# A helical minibinder against dissimilatory sulfite reductase subunit gamma

The site considered here, on the gamma subunit of dissimilatory-type sulfite reductase, posed a problem of mixed chemistry. Two adjacent arginines lay among proline, valine, leucine and aromatic side chains. Covering nonpolar groups releases water favorably, whereas covering charged groups is costly unless they receive polar partners, and a binder at this site had to reconcile the two.

Target sequence: MAEIVVGDRHIPLDEDGFLEDASMWDVEVANFLAKTEEVELTDEHWEIINYLRKYYEDFNVAPPVRRMVKDSHRDLQTIYALFPSGPGKGACKIAGLPKPTGCV

Starting minibinder of 76 residues: SKEKEKEAYEKNKDEIEEFAEEFLKKAIKKGVLDDEFKLEMEIDKFLSELMEKYDEDFADALEKKIKERVEKYKNQ

Folding the sequences together gives this model.
Amino acid sequence: MAEIVVGDRHIPLDEDGFLEDASMWDVEVANFLAKTEEVELTDEHWEIINYLRKYYEDFNVAPPVRRMVKDSHRDLQTIYALFPSGPGKGACKIAGLPKPTGCV
Amino acid sequence: SKEKEKEAYEKNKDEIEEFAEEFLKKAIKKGVLDDEFKLEMEIDKFLSELMEKYDEDFADALEKKIKERVEKYKNQ
């Protein structure tokens, strides 16, 4: 029902602001979603975003937080510093993973 | 580090042993012990739920204990 307009595209979101279709995600969408959370995406953010999208492409679920911490070599505190809304509602949302995306 | 993991186990031995047994019982019930990928995913999920209260050294120590108990169960 809800949607955002990024460029000339109308992109559906669920009631919690997650993309309904991960295939509609791109860099412009990521930047738009990050701005809604007052986050400016740096190279460090992109490392995590790219990890999340690759994991989702491979397994069709978001990684559990434990796996994200180990694979990114960043503790949970650092992830919250980069994404103040956390690994799920922050990082996964900006990375365009749909909800529900698993146990994250 | 391995040193911090070892310290976390020593400080939290009883609690880690209880969590490891809880995981093993649930994993047997779910039937995931015979699929390495499914088992690893279940371990990651279990540990992720605990990371709200426990730090990474605790999670590392618990993971080690979980894998030990799973291996022992599979070899009995």

All structures and effects on binding described here came from computation, not experiment. Each step introduced one or two substitutions into the current lead, the best design up to that point, and was judged against it. Residues of the target are labelled as such, and all others belong to the binder.

## Helices 2 and 3 around the target's arginines

In the first step, p.Lys45Met rendered the binder more potent in predicted binding. Both side chains rested against target Pro64 from helix 2. Methionine probably suited the proline ring better because it offered a flexible, nonpolar surface with no charge to desolvate. The variant became the current lead.

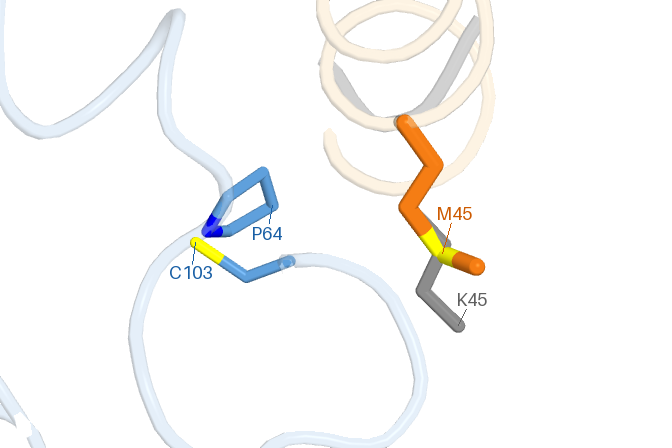
The p.Lys45Met substitution beside target Pro64 and Cys103, with the old side chain gray, the new one orange and target residues blue. The close-ups each come from a single predicted structure, whose polar contacts are dashed; the text goes by what most predictions agree on, which may be fewer bonds.

The predicted affinity of the p.Leu47Gln variant sank far below that of the current lead. Leu47, in helix 2, had lain against target Arg66, and with glutamine no reliable complex emerged. Leucine may have covered the hydrocarbon stem of the arginine in a way that a polar amide could not.

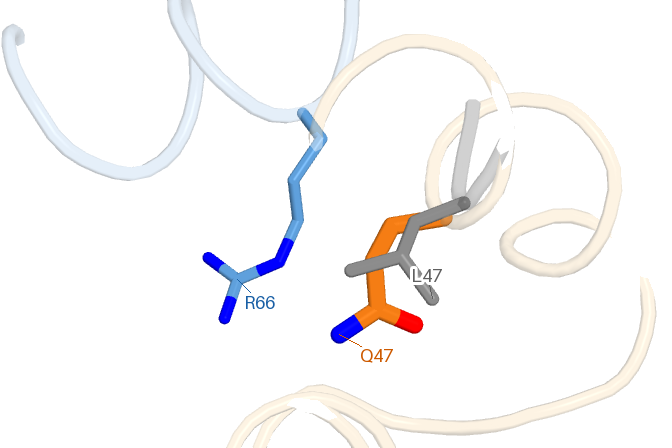
The p.Leu47Gln substitution beside target Arg66.

Introduced into the current lead, p.Glu56Tyr produced a large loss in computed binding. Glu56, in helix 3, had touched target Val69 and Asp75. Tyrosine kept both neighbors and added a hydrogen bond to the backbone of target Leu76, so the contacts did not explain the loss.

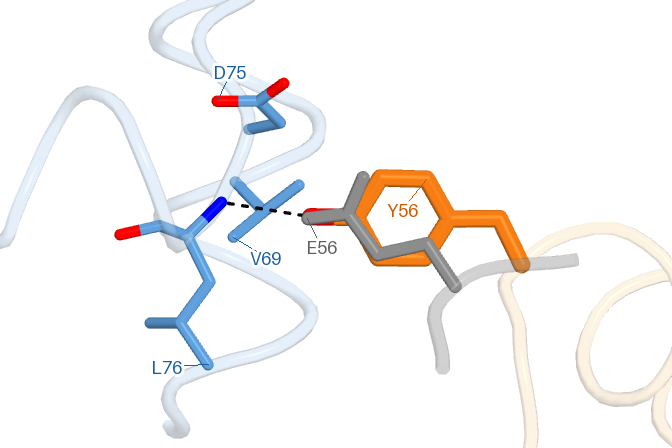
The p.Glu56Tyr substitution with target Val69, Asp75 and Leu76.

Together, p.Asp44Glu and p.Leu47Phe rendered the modelled binder far less potent. In helix 2, Asp44 had touched target Pro64 and formed a salt bridge with target Arg67, while Leu47 had met target Arg66. The variant could not be placed with confidence. Since charge and hydrophobicity were conserved, added size at either position was a plausible cause.

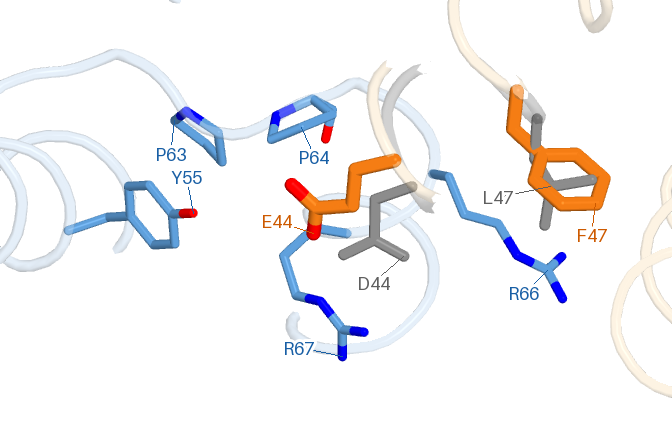
The p.Asp44Glu and p.Leu47Phe variant laid onto the earlier pose, with target Pro64, Arg66 and Arg67.

With p.Ser48Ile and p.Met51Ile, both in helix 2, expected affinity fell below that of the current lead. Ser48 had hydrogen-bonded to the backbone of target Val65 and Arg66, and Met51 had lain against target Arg66 and Val69. The binder now sat differently, with Ile48 against target Arg66, Val69 and Leu76 and Ile51 only grazing that arginine. Losing the serine hydroxyl may have mattered, although its effect was not isolated.

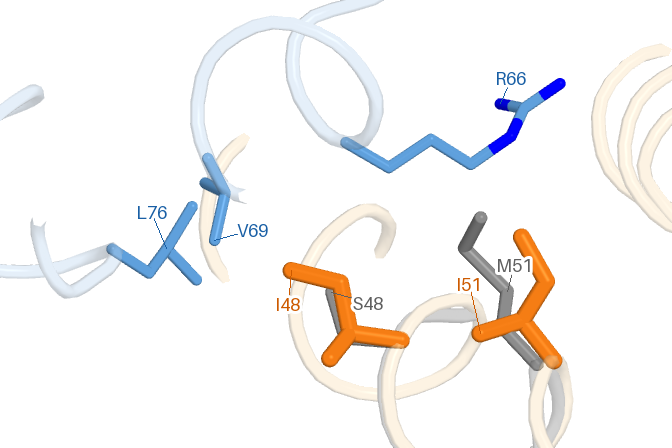
The p.Ser48Ile and p.Met51Ile substitutions with target Arg66, Val69 and Leu76, the old binder laid onto the new pose.

In the next step, p.Glu40Gln produced a large loss in predicted binding. Glu40, in helix 2, had formed a salt bridge with target Arg67, and the variant had no dependable binding mode. Because glutamine is nearly the same size as glutamate, the result pointed to the negative charge.

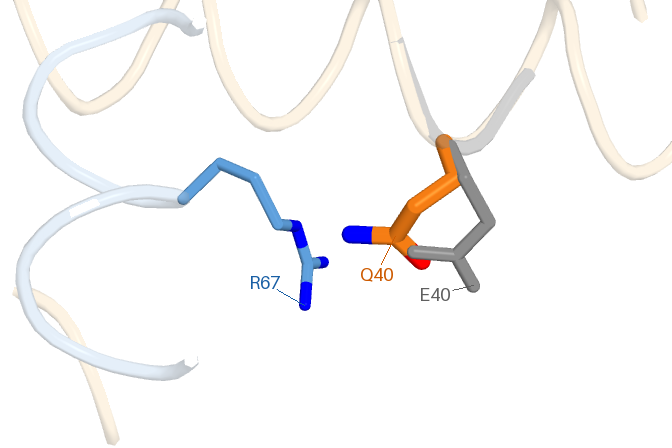
The p.Glu40Gln variant laid onto the earlier pose, beside target Arg67.

Combining p.Ser48Val with p.Glu56Tyr left the binder less potent in the prediction. In a changed orientation, Val48 touched target Arg66 without the backbone hydrogen bonds of serine. Position 56 exchanged target Val69 and Asp75 for target Arg66, Arg67 and Lys70. Both variants lacking Ser48 had thus shifted, suggesting that its hydroxyl helped to set the register of helix 2.

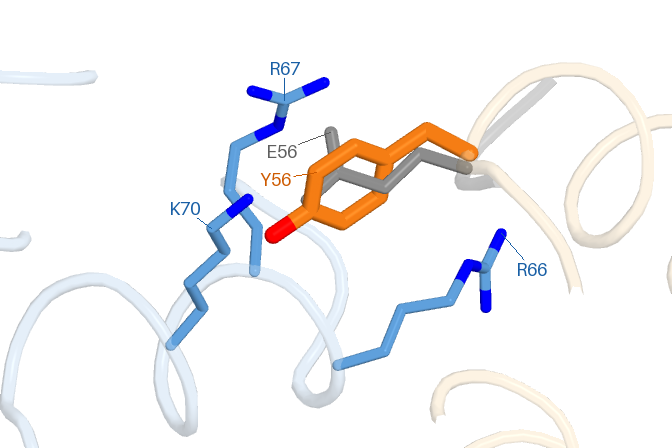
The p.Glu56Tyr substitution with target Arg66, Arg67 and Lys70, the old binder laid onto the new pose.

The computed affinity of the p.Leu47Phe and p.Met51Phe variant dropped far below that of the current lead. Both original side chains had rested on target Arg66, with methionine also reaching target Val69. No trustworthy arrangement was found for the variant, perhaps because rigid rings fitted around the arginine less readily than aliphatic chains.

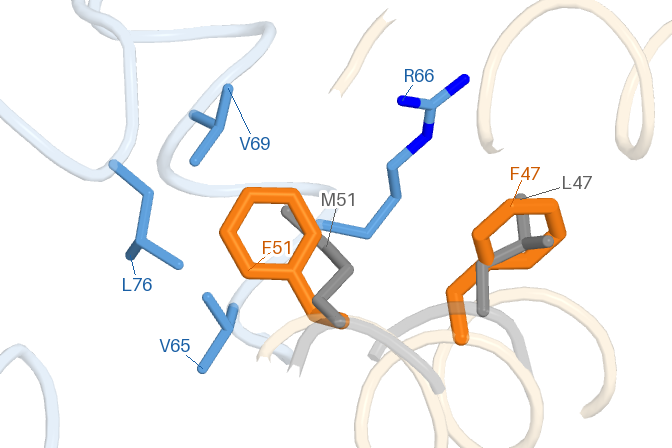
The p.Leu47Phe and p.Met51Phe variant laid onto the earlier pose, with target Val65, Arg66, Val69 and Leu76.

Introduced together, p.Met45Trp and p.Glu56Arg produced a loss in modelled binding. Trp45 met target Gly102 in place of target Pro64. Arg56 still touched target Val69 but brought a positive charge close to target Arg66. Either the lost proline contact or charge repulsion could have been responsible.

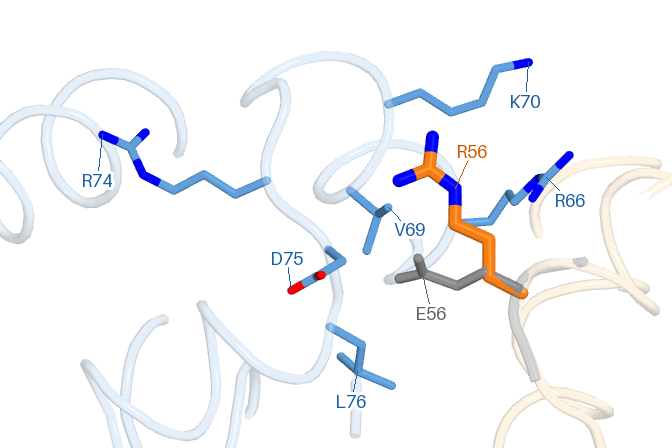
The p.Glu56Arg substitution among target Arg66, Val69, Lys70 and Asp75.

The helix 3 pair p.Ala59Glu and p.Glu63Leu rendered the binder far less potent in predicted binding. Ala59 had scarcely reached target Arg66, whereas Glu63 had formed a salt bridge with it. The variant's placement was uncertain, and an acid at position 59 apparently could not stand in for the one removed. The current lead still carried p.Lys45Met alone.

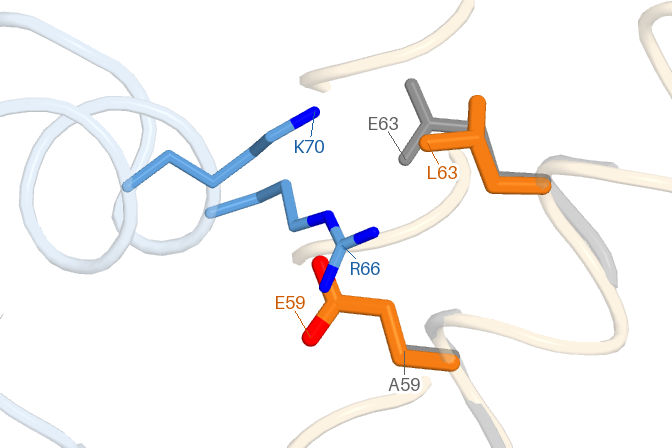
The p.Ala59Glu and p.Glu63Leu variant laid onto the earlier pose, with target Arg66 and Lys70.

## The target's proline patch and the flanks of helix 2

The predicted affinity of the p.Met41Phe and p.Glu52Tyr variant rose above that of the current lead. Phe41 kept methionine's contact with target Pro64 and extended to target Val61. Farther along helix 2, Tyr52 reached target Leu76, where glutamate had lacked a stable partner, although Glu56 lost its contact with target Asp75. Either ring may have helped by covering nonpolar surface, and both were carried forward.

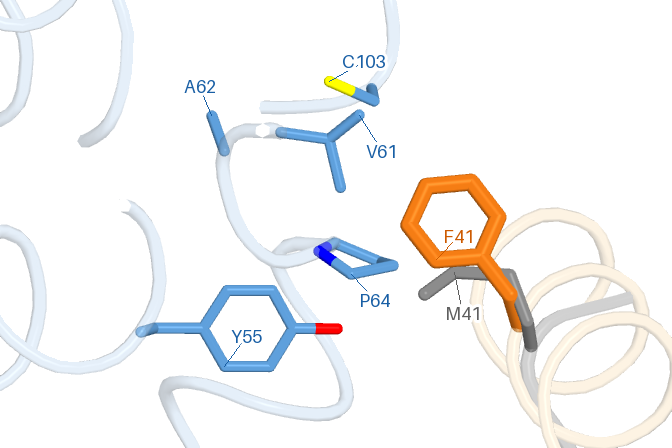
The p.Met41Phe substitution with target Tyr55, Val61, Ala62 and Pro64.

Introduced into this new lead, p.Phe41Thr and p.Leu47Asp produced a large loss in computed binding. Thr41 gave up target Val61 and hardly reached target Pro64, while Asp47 remained against target Arg66. Met51 and Tyr52 gained contact with target Val65, and a salt bridge to target Lys70 passed from Asp60 to Asp44. These adjustments apparently did not offset the removal of two hydrophobic side chains.

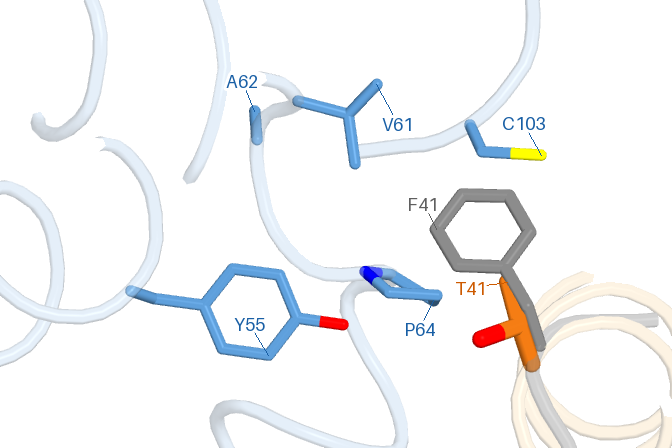
The p.Phe41Thr substitution with target Tyr55, Val61, Ala62 and Pro64.

Pairing p.Phe41Met with p.Ala59Phe made the modelled binder far less potent. Met41 retained target Pro64 but not target Val61, and Phe59, like alanine, only brushed target Arg66. Asp60 lost its salt bridge to target Lys70. New interactions formed, between Met51 and target Val65, Tyr52 and target Tyr80, and Glu56 and target Arg66. Reduced coverage at position 41 or bulk at 59 may have outweighed them.

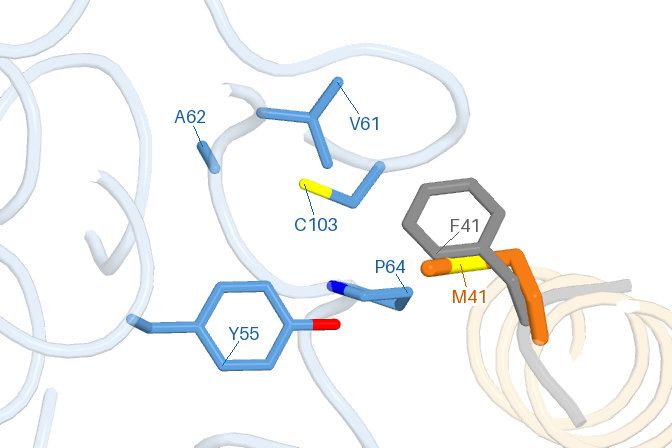
The p.Phe41Met substitution with target Tyr55, Val61, Ala62 and Pro64.

The expected affinity of the p.Asp44Gln variant sank far below that of the current lead. Glutamine stayed against target Pro64 and hydrogen-bonded to target Arg66, but the salt bridge to target Arg67 disappeared. A new bridge from Glu56 to target Arg66 did not compensate, suggesting that each arginine needed its own acidic partners.

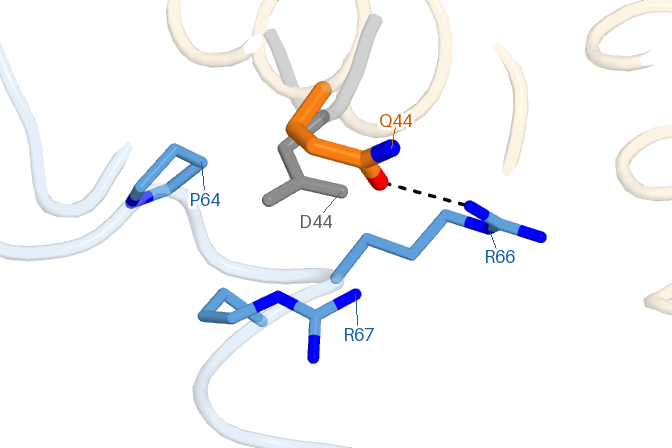
The p.Asp44Gln substitution with target Pro64, Arg66 and Arg67.

In combination, p.Leu47Tyr and p.Met51Ser produced a large loss in predicted binding. Leucine and methionine had together covered target Arg66 and Val69, and their replacements gave no well-defined complex. A bulky phenol and a short hydroxyl side chain probably could not reproduce that aliphatic surface.

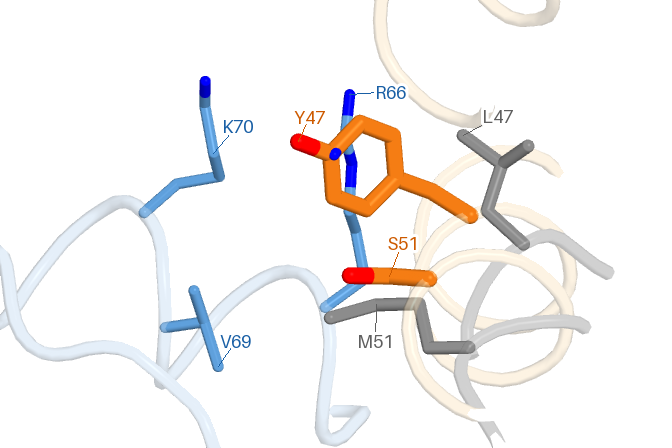
The p.Leu47Tyr and p.Met51Ser variant laid onto the earlier pose, with target Arg66, Val69 and Lys70.

## The binding face and its surroundings

The p.Ala61Val substitution rendered the binder neither more nor less potent in the prediction. Neither residue at this helix 3 position made lasting contact with the target, which was consistent with the neutral outcome. The substitution was not retained.

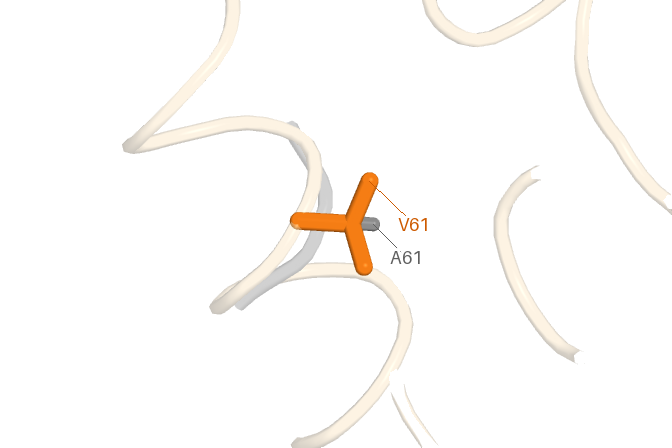
The p.Ala61Val substitution, with no target residue near enough to draw.

The computed affinity of the p.Asp44Trp variant fell far below that of the current lead. A large neutral indole replaced the small acid that had fitted against target Pro64 and Arg67, and the binder could no longer be positioned reliably. Lost charge pairing and crowding were both plausible causes.

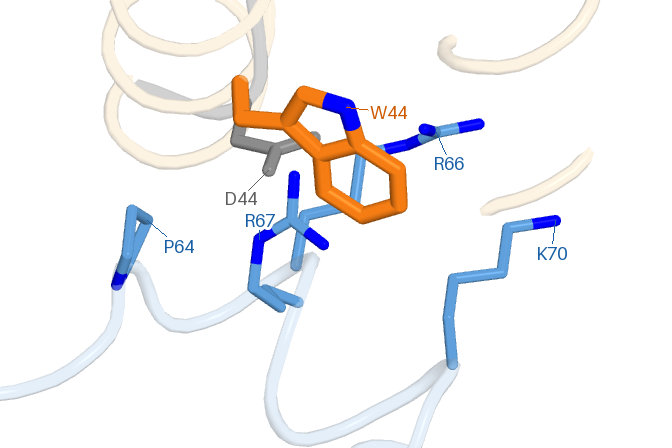
The p.Asp44Trp substitution with target Pro64, Arg66, Arg67 and Lys70.

Introduced into the current lead, p.Glu49Pro and p.Lys53Glu produced a gain in predicted binding. Neither helix 2 position steadily touched the target before or after. Elsewhere, Glu40 gained a salt bridge with target Arg67, Met51 met target Val65, and Tyr52 hydrogen-bonded to target Tyr80. The effect was presumably indirect: proline may have adjusted the helix, or the altered charges may have shifted nearby side chains. Both substitutions were carried forward.

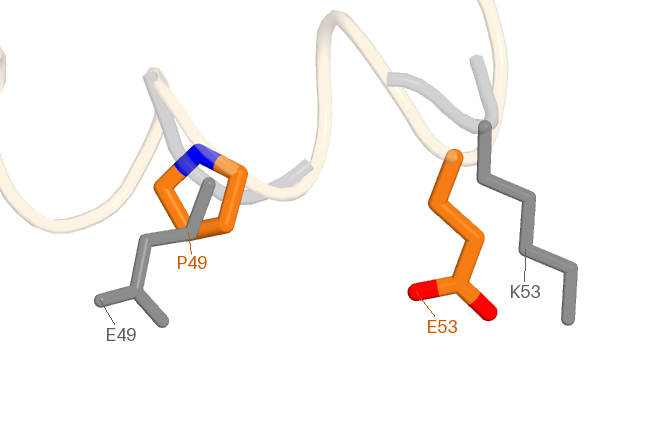
The p.Glu49Pro and p.Lys53Glu substitutions, with no target residue near enough to draw.

Together, p.Tyr52Phe and p.Glu56Asp rendered the modelled binder less potent. Phe52 kept tyrosine's contacts with target Val65, Leu76, Tyr80 and Val104 but lacked its hydrogen bond to target Tyr80. In the current lead, Glu56 touched target Asp75 and hydrogen-bonded to the backbone of target Leu76, whereas the shorter aspartate only skimmed target Arg66 and Asp75. Met51 also lost target Val65. Either missing hydrogen bond could have contributed.

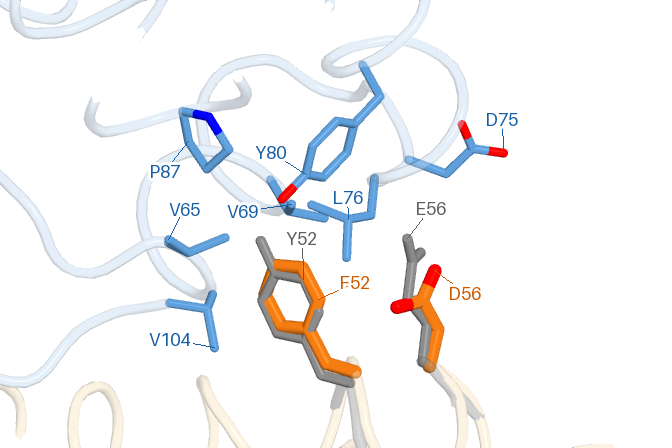
The p.Tyr52Phe and p.Glu56Asp substitutions with target Val65, Asp75, Leu76, Tyr80 and Val104.

## The interface as a whole

The best design combined p.Met41Phe, p.Lys45Met, p.Glu49Pro, p.Glu52Tyr and p.Lys53Glu. Its predicted binding was far better than that of the starting design, and its interface was modelled with confidence.

Final sequence: SKEKEKEAYEKNKDEIEEFAEEFLKKAIKKGVLDDEFKLEFEIDMFLSPLMYEYDEDFADALEKKIKERVEKYKNQ

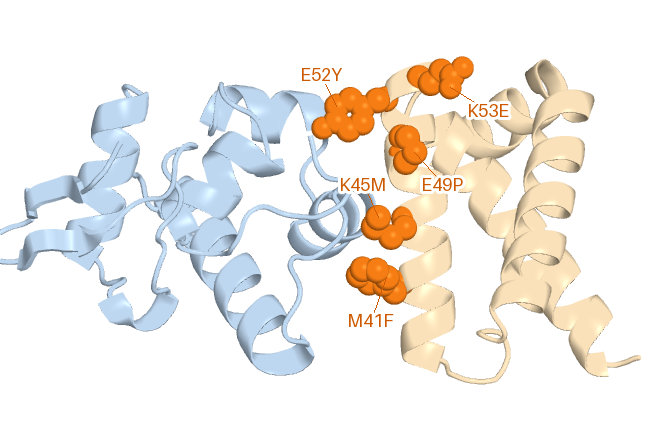
The final complex, with the target pale blue, the binder pale orange and side chains that differ from the start as orange spheres.

The predictions favored a binder that surrounded the target's arginines with both charge and hydrocarbon. Glu40 and Asp44 paired with target Arg67, while Asp60 and Glu63 paired with target Arg66, against which the aliphatic Leu47 and Met51 also lay. At the center, the small Ser48 hydrogen-bonded to the target backbone.

On one flank, the models preferred nonpolar side chains, with Met45 and Phe41 over target Pro64 and the untested Phe37 against target Phe59. On the other, they preferred residues able both to pack and to hydrogen-bond, namely Tyr52 toward target Tyr80 and Glu56 toward the backbone of target Leu76. Pro49 and Glu53 were favored as a pair despite making no steady contact. Of the retained substitutions, only p.Lys45Met was assessed alone.

The predictions argued most directly against neutralizing position 40 or 44, placing a polar amide at 47, or placing tyrosine at 56. Paired substitutions also cautioned against aromatic rings at 47 and 51, branched nonpolar residues at 48, smaller side chains at 41, removal of the acid at 63, and positive charge near target Arg66.